# Designing a minibinder for a DUF3227 domain-containing protein

How does a small, highly charged protein cover a largely oily patch of another? That is the problem posed by this site on a DUF3227 domain-containing protein from a Candidatus Bathyarchaeota archaeon. The site is mostly helical and rich in valine, methionine and aromatic rings, with a few serines and a glutamate offering polar partners.

The target sequence: MNFIPVKEEEKAVILDKLRETFREVIASSMGSSVCEVVDFYFRMNLGKEPYEALWDNPPAFFDILQRVFGSGTEIFVRLLVDGINRKYGLRYDAEVFMKLMGDKNEESKTRFREILRRIFGSRNLEVK

The starting binder, 79 residues long: DDEEEEELEEEIEELKAELKRLYKAIKEIAKKIAEVDDDDSEEGKRLRRRLRALLRAFFEALARLLFVKFRLEKEEEEQ

The predicted pose of the binder on its target:
């Protein structure tokens, strides 16, 4: 089990960019009030904003989505992943995101965090 | 086909309006809850029950919005 701790600065950068990207996608598709209620709901249930919950405990984030959206969960995740792909020029599959978020083991959590680091980490945002 | 797309687009706009109304009600209730001195009072309990009902209605409407938008996307791709 090879877990590499993330420095607090790197986590903050990743969360800022994740927040920005998801809020842009949600607001353009469904309205900015949805962002506010989702934030509020996650704070009520997990004591933290959704993007921090996603980093800290992806299965808990996913469980909340399933409770509130049921069969719509895949549609919601696909919307977010499509937004990430468009903004960053990537080709991630929403099924991969869902599998890694839903799996309750350390390997899946580590892989998911590595994907988030690749997308949003400062070292992956260098442009030459 | 065109008629179905127009109906879906109309429902999307209605759902967005409903979500906005629910958001405003949620904000008002949350503000009132923050102003209650005793969270365990009957007023505090009634406000929290109202908040939970509003959140349920909000996420039900949001789930439908996601479904309707998915349906519209599929119709547009097939054209």
């Amino acid at each position: 089990m090879n877990f590499i701790p993330v420095k607090e600065e790197e986590k903050a950068v990743i969360l800022d960019k994740l927040r920005e990207t998801f809020r842009e996608v949600i607001a353009s598709s469904m309205g900015s009030s949805v962002c506010e209620v989702v934030d509020f709901y996650f704070r009520m249930n997990l004591g933290k904003e959704p993007y921090e919950a996603l980093w800290d405990n992806p299965p808990a984030f996913f469980d909340i989505l399933q409770r509130v959206f049921g069969s719509g969960t895949e549609i919601f995740v696909r919307l977010l992943v499509d937004g990430i792909n468009r903004k960053y020029g990537l080709r991630y599959d929403a099924e991969v995101f869902m599998k890694l978020m839903g799996d309750k083991n350390e390997e899946s959590k580590t892989r998911f965090r590595e994907i988030l680091r690749r997308i949003f980490g400062s070292r992956n945002l260098e442009v030459k | 086909d065109d008629e179905e797309e127009e109906e879906l687009e109309e429902e999307i706009e209605e759902l967005k309006a409903e979500l906005k109304r629910l958001y405003k009600a949620i904000k008002e209730i949350a503000k009132k809850i923050a102003e209650v001195d005793d969270d365990d009072s009957e007023e505090g309990k009634r406000l929290r029950r109202r908040l939970r009902a509003l959140l349920r209605a909000f996420f039900e409407a949001l789930a439908r919005l996601l479904f309707v938008k998915f349906r519209l996307e599929k119709e547009e791709e097939e054209q």

All structures and binding effects here are computed, not measured, and may be mistaken.

Two binder helices face the site. The first presents Tyr23, Ile26 and Ala30, and the second supplies a longer strip of side chains from Leu51 to Glu73. Each round mutates the template, meaning the best binder so far, and is compared with it. Mutations carry forward only when they improve the prediction.

1. What happens with Phe59Met, in the binder's second helix? Predicted binding is reduced. Phe59 lies against target Val37, Val38, Tyr41, Val68 and Phe69. Methionine loses Val37 and Phe69, and binder Leu65 also parts from target Met30. A flexible chain, though still nonpolar, probably covers this patch less fully than a flat ring.

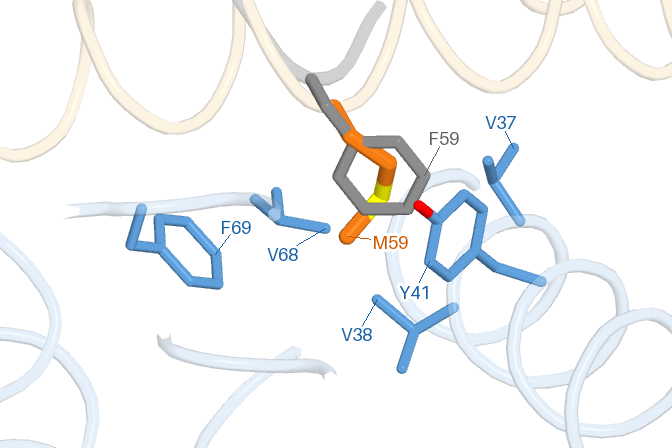
Phe59Met is shown with the old side chain in gray, the new one in orange, and target Val37, Val38, Tyr41, Val68 and Phe69 in blue. Each close-up shows one of several predicted models, with close polar atoms joined by dashes; the text goes by what most predictions agree on, which may be fewer bonds.

2. How does Phe59Arg fare at the same position? It is predicted to bind far worse. Where the ring had a defined seat, the variant has no reliable placement on the target. The likely cause is the cost of burying a charge among valines and aromatic rings.

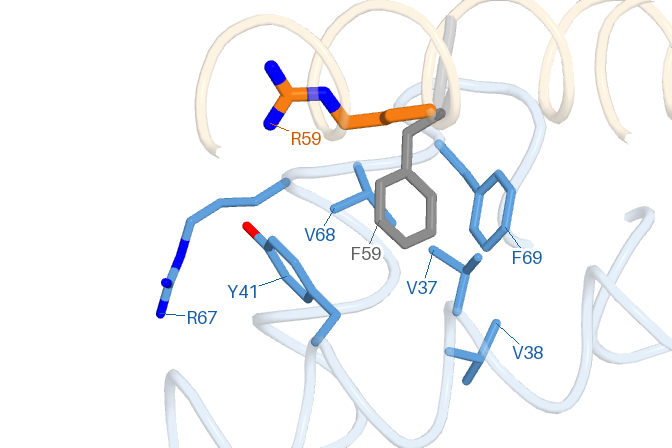
Phe59Arg is overlaid on the template's pose, near target Val37, Val38, Tyr41, Val68 and Phe69.

3. What does reversing a charge with Lys69Glu do? It reduces predicted binding. Binder Lys69, late in the second helix, rests against target Ser29 and hydrogen-bonds to its backbone. The variant's position is uncertain, but glutamate cannot donate a hydrogen bond as lysine does, which may explain the loss.

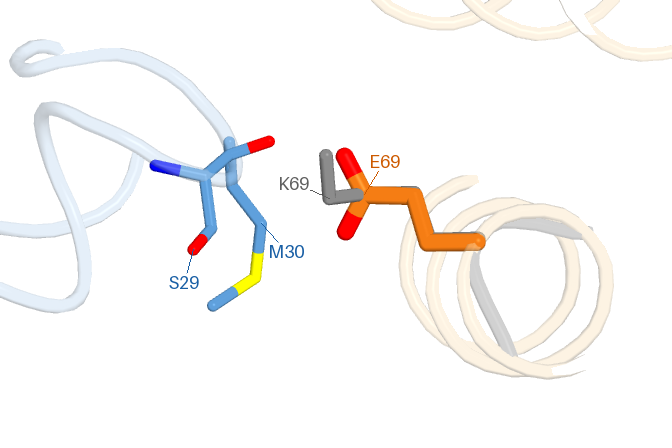
Lys69Glu appears beside target Ser29 and Met30.

4. How does the first helix respond to Ile26Asp? Predicted binding falls sharply. Ile26 touches target Val37, whereas the aspartate variant finds no convincing bound arrangement. A carboxylate facing valine would presumably give up water without gaining a polar partner.

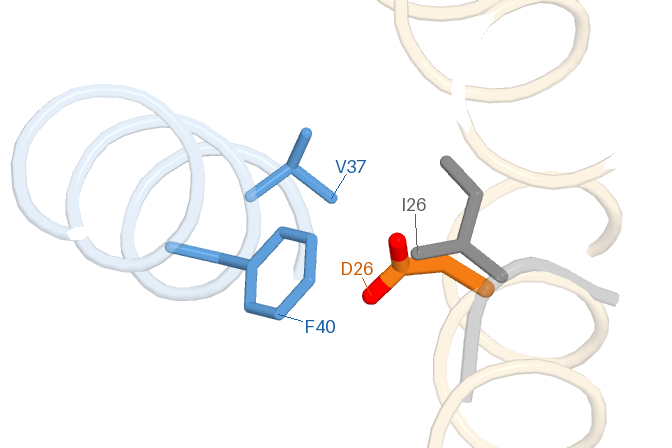
Ile26Asp is superimposed on the template's pose, with target Val37 and Phe40.

5. What comes of enlarging two second-helix residues with Ala63Thr/Leu66Phe? Predicted binding is essentially unchanged. Ala63 only grazes target Val68 and Phe69, while threonine settles against Phe69. Phe66 keeps leucine's contacts with target Met30, Phe69, Ile75 and Phe76 and adds Leu79, and binder Leu55 reaches target Tyr41. The extra contacts bring no net benefit, so the starting design remains the template.

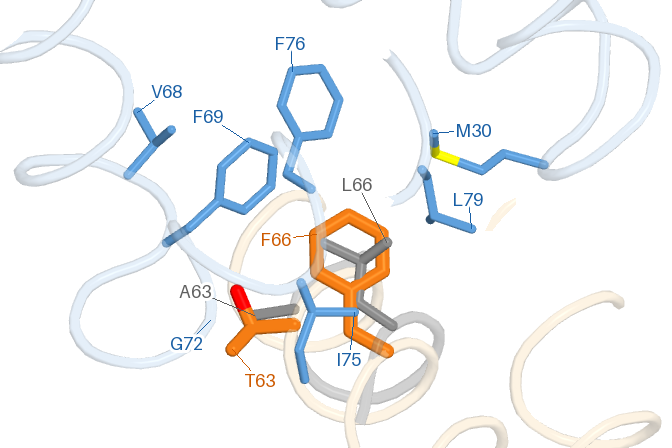
Ala63Thr/Leu66Phe is shown among target Met30, Val68, Phe69, Ile75, Phe76 and Leu79.

6. What about Lys27Arg/Ala63Lys, one mutation in each helix? The pair is predicted to bind far better and becomes the template. Neither lysine nor arginine at position 27 makes lasting contact with the target. Lys63 leans on target Phe69, which alanine only brushed, perhaps using its hydrocarbon stem while the charged tip stays in water. Binder Leu55 again gains target Tyr41. Similar contacts appear in round 5 without benefit, so they do not fully explain the gain, and neither mutation can be credited alone.

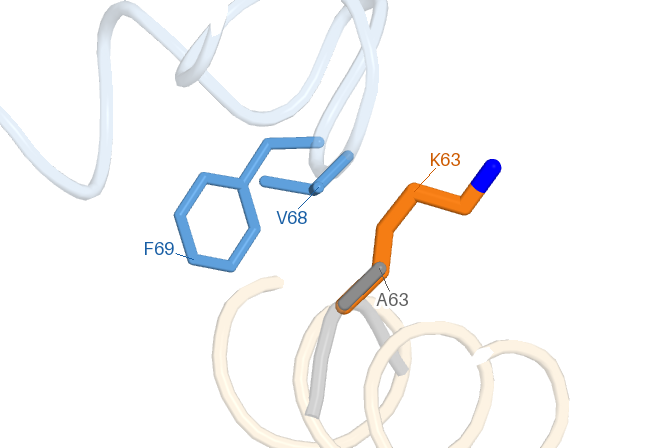
Ala63Lys is drawn next to target Val68 and Phe69.

7. How does a branched side chain, Phe59Ile, suit the new template? Predicted binding is greatly reduced. Here Phe59 contacts target Val37, Tyr41 and Val68, but the isoleucine variant cannot be placed with confidence. As with methionine, being nonpolar seems insufficient without the ring's reach and shape.

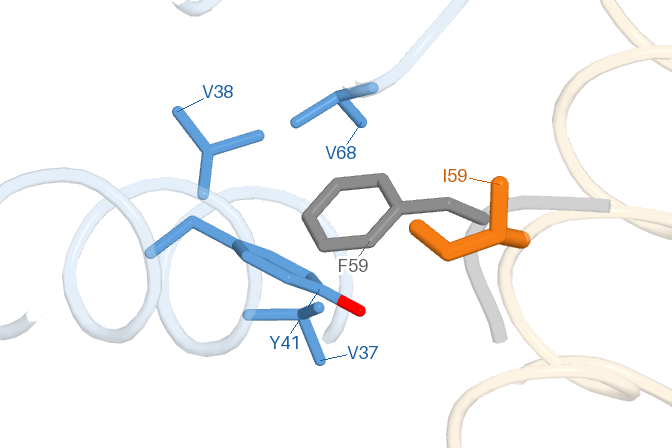
Phe59Ile appears with target Val37, Val38, Tyr41 and Val68.

8. What does Leu66Phe do on its own? This design is predicted to bind much worse. Both side chains touch target Met30, Phe69, Ile75 and Phe76, so the contacts offer no explanation. In round 5 the same mutation accompanies Thr63 with no net loss, suggesting that its effect depends on the surrounding binder residues.

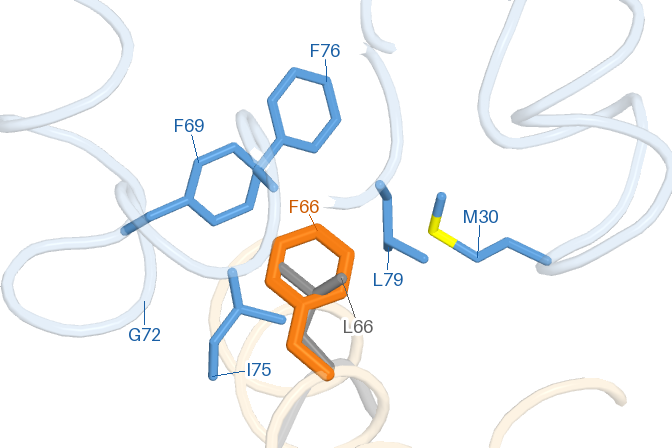
Leu66Phe is shown with target Met30, Phe69, Gly72, Ile75, Phe76 and Leu79.

9. What follows from exchanging a ring for a charge with Phe70Lys? Predicted binding improves, and the mutation joins the template. Both residues, late in the second helix, lie against target Ile75. At this edge of the interface, lysine may preserve the nonpolar contact while suiting the surrounding water better.

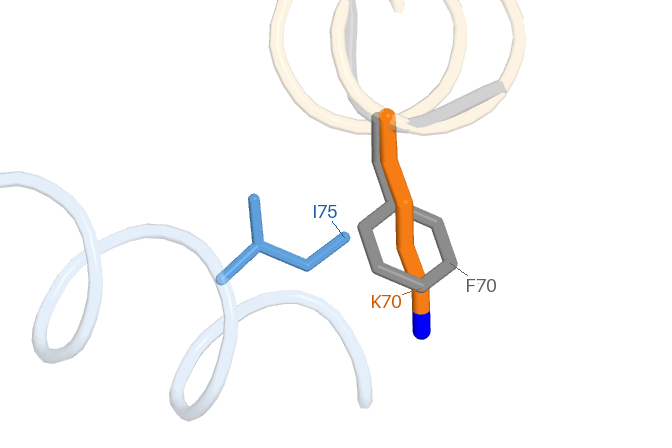
Phe70Lys is drawn beside target Ile75.

10. And a charge earlier in that helix, Leu55Arg? The result is a large drop in predicted binding. Leu55 nestles against target Phe40, Tyr41 and Met44, and with arginine no dependable complex emerges. This nonpolar cluster probably leaves a charge less access to water than position 70 does.

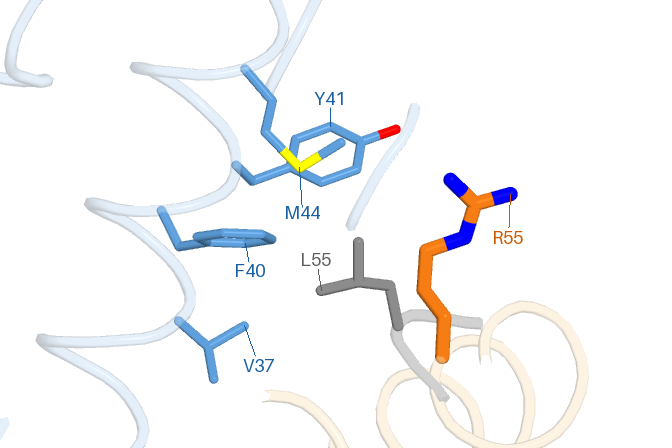
Leu55Arg appears among target Val37, Phe40, Tyr41 and Met44.

11. How does a larger ring in the second helix, Phe67Trp, compare? It is predicted to bind worse. In the template, Phe67 covers target Ser71, Gly72 and Ile75. Tryptophan keeps Ser71 and Ile75 but loses Gly72, possibly because its bulk prevents a close approach to the backbone.

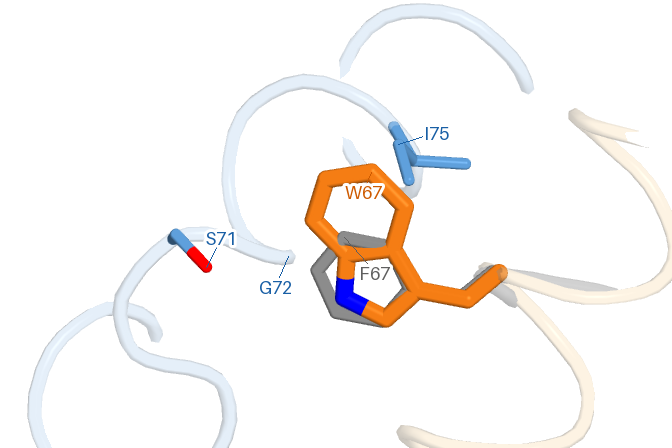
Phe67Trp is shown against target Ser71, Gly72 and Ile75.

12. What do two conservative mutations, Lys16Arg/Phe59Tyr, do together? They greatly reduce predicted binding. Lys16, in the first helix, touches target Met30, and Phe59 meets target Val37, Tyr41, Val68 and Phe69. The variant's placement is too uncertain to assign new contacts. Burying tyrosine's hydroxyl could be costly, but its effect cannot be separated from that of Arg16.

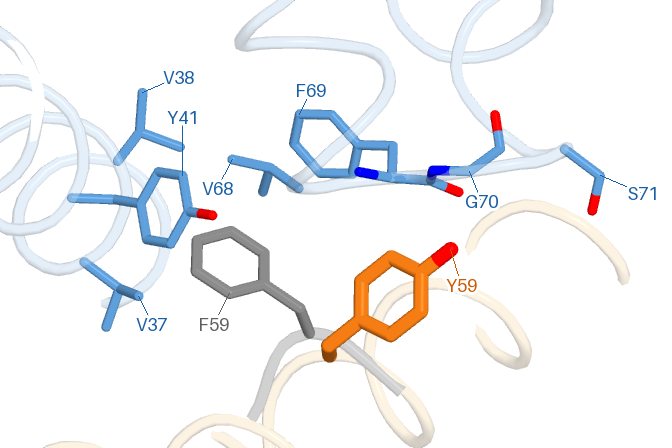
Phe59Tyr is drawn with target residues including Val37, Val38, Tyr41, Val68 and Phe69.

13. What happens when Tyr23Gly removes a first-helix side chain? The binder is predicted to bind far worse. Tyr23 spans target Ser33, Glu36 and Val37, whereas glycine scarcely reaches Val37. A new salt bridge between binder Arg27 and target Glu36 does not compensate. Lost packing is a likely cause, and glycine may also loosen the helix.

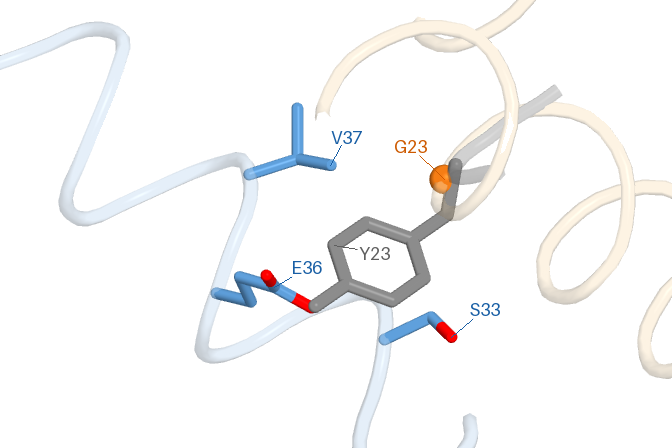
Tyr23Gly appears with target Ser33, Glu36 and Val37.

14. How do the neighboring mutations Leu66Tyr/Phe67Leu fare? Predicted binding is much reduced. In this template Leu66 contacts target Phe69, Ile75 and Phe76, and Phe67 covers target Ser71, Gly72 and Ile75. The variant has no well-defined bound position. A poor fit for a ring at 66 would agree with round 8, but either mutation could be responsible.

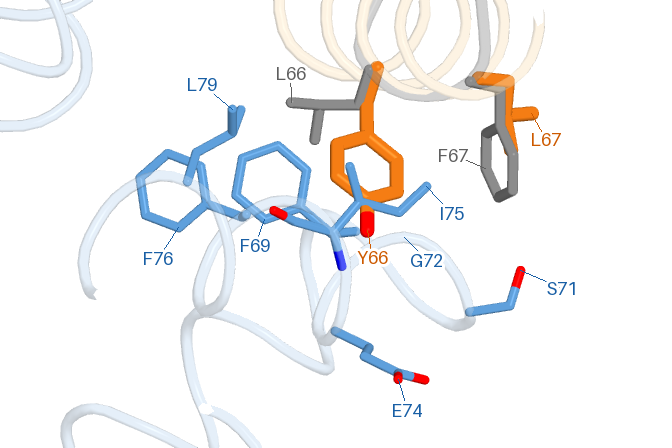
Leu66Tyr/Phe67Leu is overlaid on the template's pose, near target Phe69, Ser71, Gly72, Ile75 and Phe76.

15. What does trimming the second helix's Leu62 to alanine, Leu62Ala, do? It improves predicted binding and is carried forward. Leucine presses on target Met30, Val34 and Phe69, while alanine only skims Met30 and Phe69. Binder Phe58, meanwhile, gains target Ser33. The smaller residue may let the helix settle more favorably, and alanine itself favors helical structure.

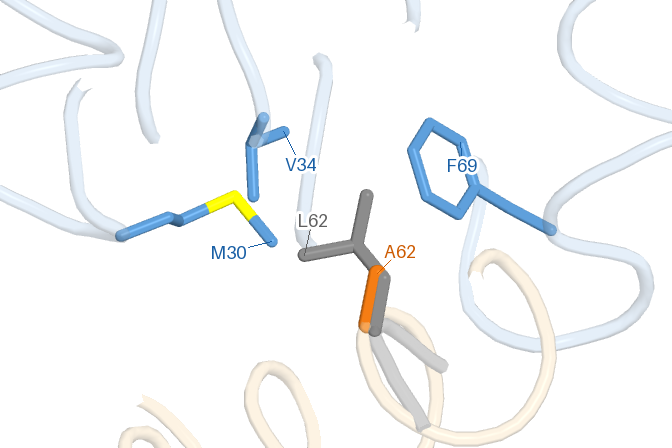
Leu62Ala is shown with target Met30, Val34 and Phe69.

16. What is the effect of Leu51Tyr, early in the second helix's contact strip? Predicted binding drops steeply. Tyrosine touches target Phe40, as leucine does, but binder Ala30 and Leu55 both lose that ring, and binder Ile26 loses target Val37. The larger side chain may wedge this end of the interface apart.

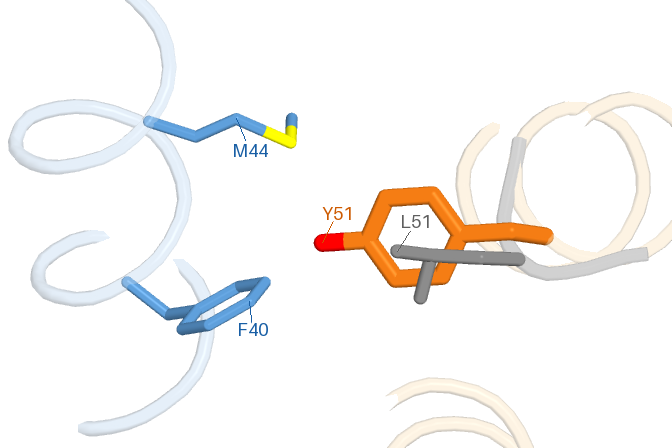
Leu51Tyr is drawn beside target Phe40 and Met44.

17. How does an aliphatic replacement in the first helix, Tyr23Leu, compare? It is predicted to bind much worse. Leucine retains target Ser33 and Glu36 but loses Val37, and binder Arg27 again forms a salt bridge with target Glu36. Since leucine suits helices well, the two variants at position 23 together point to the importance of tyrosine's broad coverage.

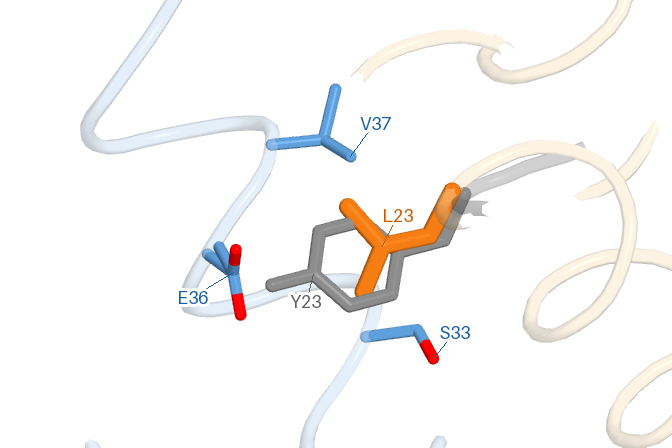
Tyr23Leu appears beside target Ser33, Glu36 and Val37.

The best design is the template from round 15, carrying Lys27Arg/Leu62Ala/Ala63Lys/Phe70Lys. It is predicted to bind far better than the starting binder, and its interface is modelled with confidence.

Its sequence: DDEEEEELEEEIEELKAELKRLYKAIREIAKKIAEVDDDDSEEGKRLRRRLRALLRAFFEAAKRLLFVKKRLEKEEEEQ

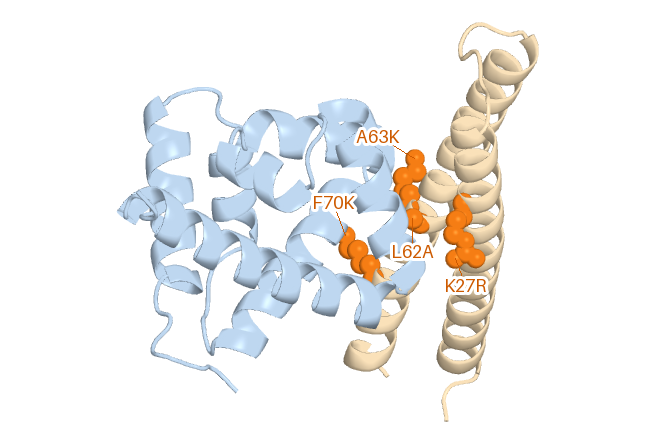
The whole final complex shows the target in pale blue and the binder in pale orange, with the side chains of Lys27Arg/Leu62Ala/Ala63Lys/Phe70Lys as orange spheres.

For this target, the predictions favor a closely fitted nonpolar core. Binder position 59 prefers phenylalanine against target Val37, Val38, Tyr41, Val68 and Phe69. Leucines at 51 and 55 suit target Phe40, isoleucine at 26 suits target Val37, and leucine at 66 suits the patch around target Ile75 and Phe76. Binder Tyr23 and Phe67 supply broad rings on either side, while small alanine is preferred to leucine at 62.

Around that core, the predictions favor long, positively charged binder side chains: Lys69 at the backbone of target Ser29, Lys70 beside target Ile75, and Arg27 with Lys63, supported only as a pair. They argue against the charges tried at 26, 55 and 59, against extra bulk at 51, 66 and 67 in the improved binder, and against giving up the ring at 23, even when a salt bridge appears in exchange.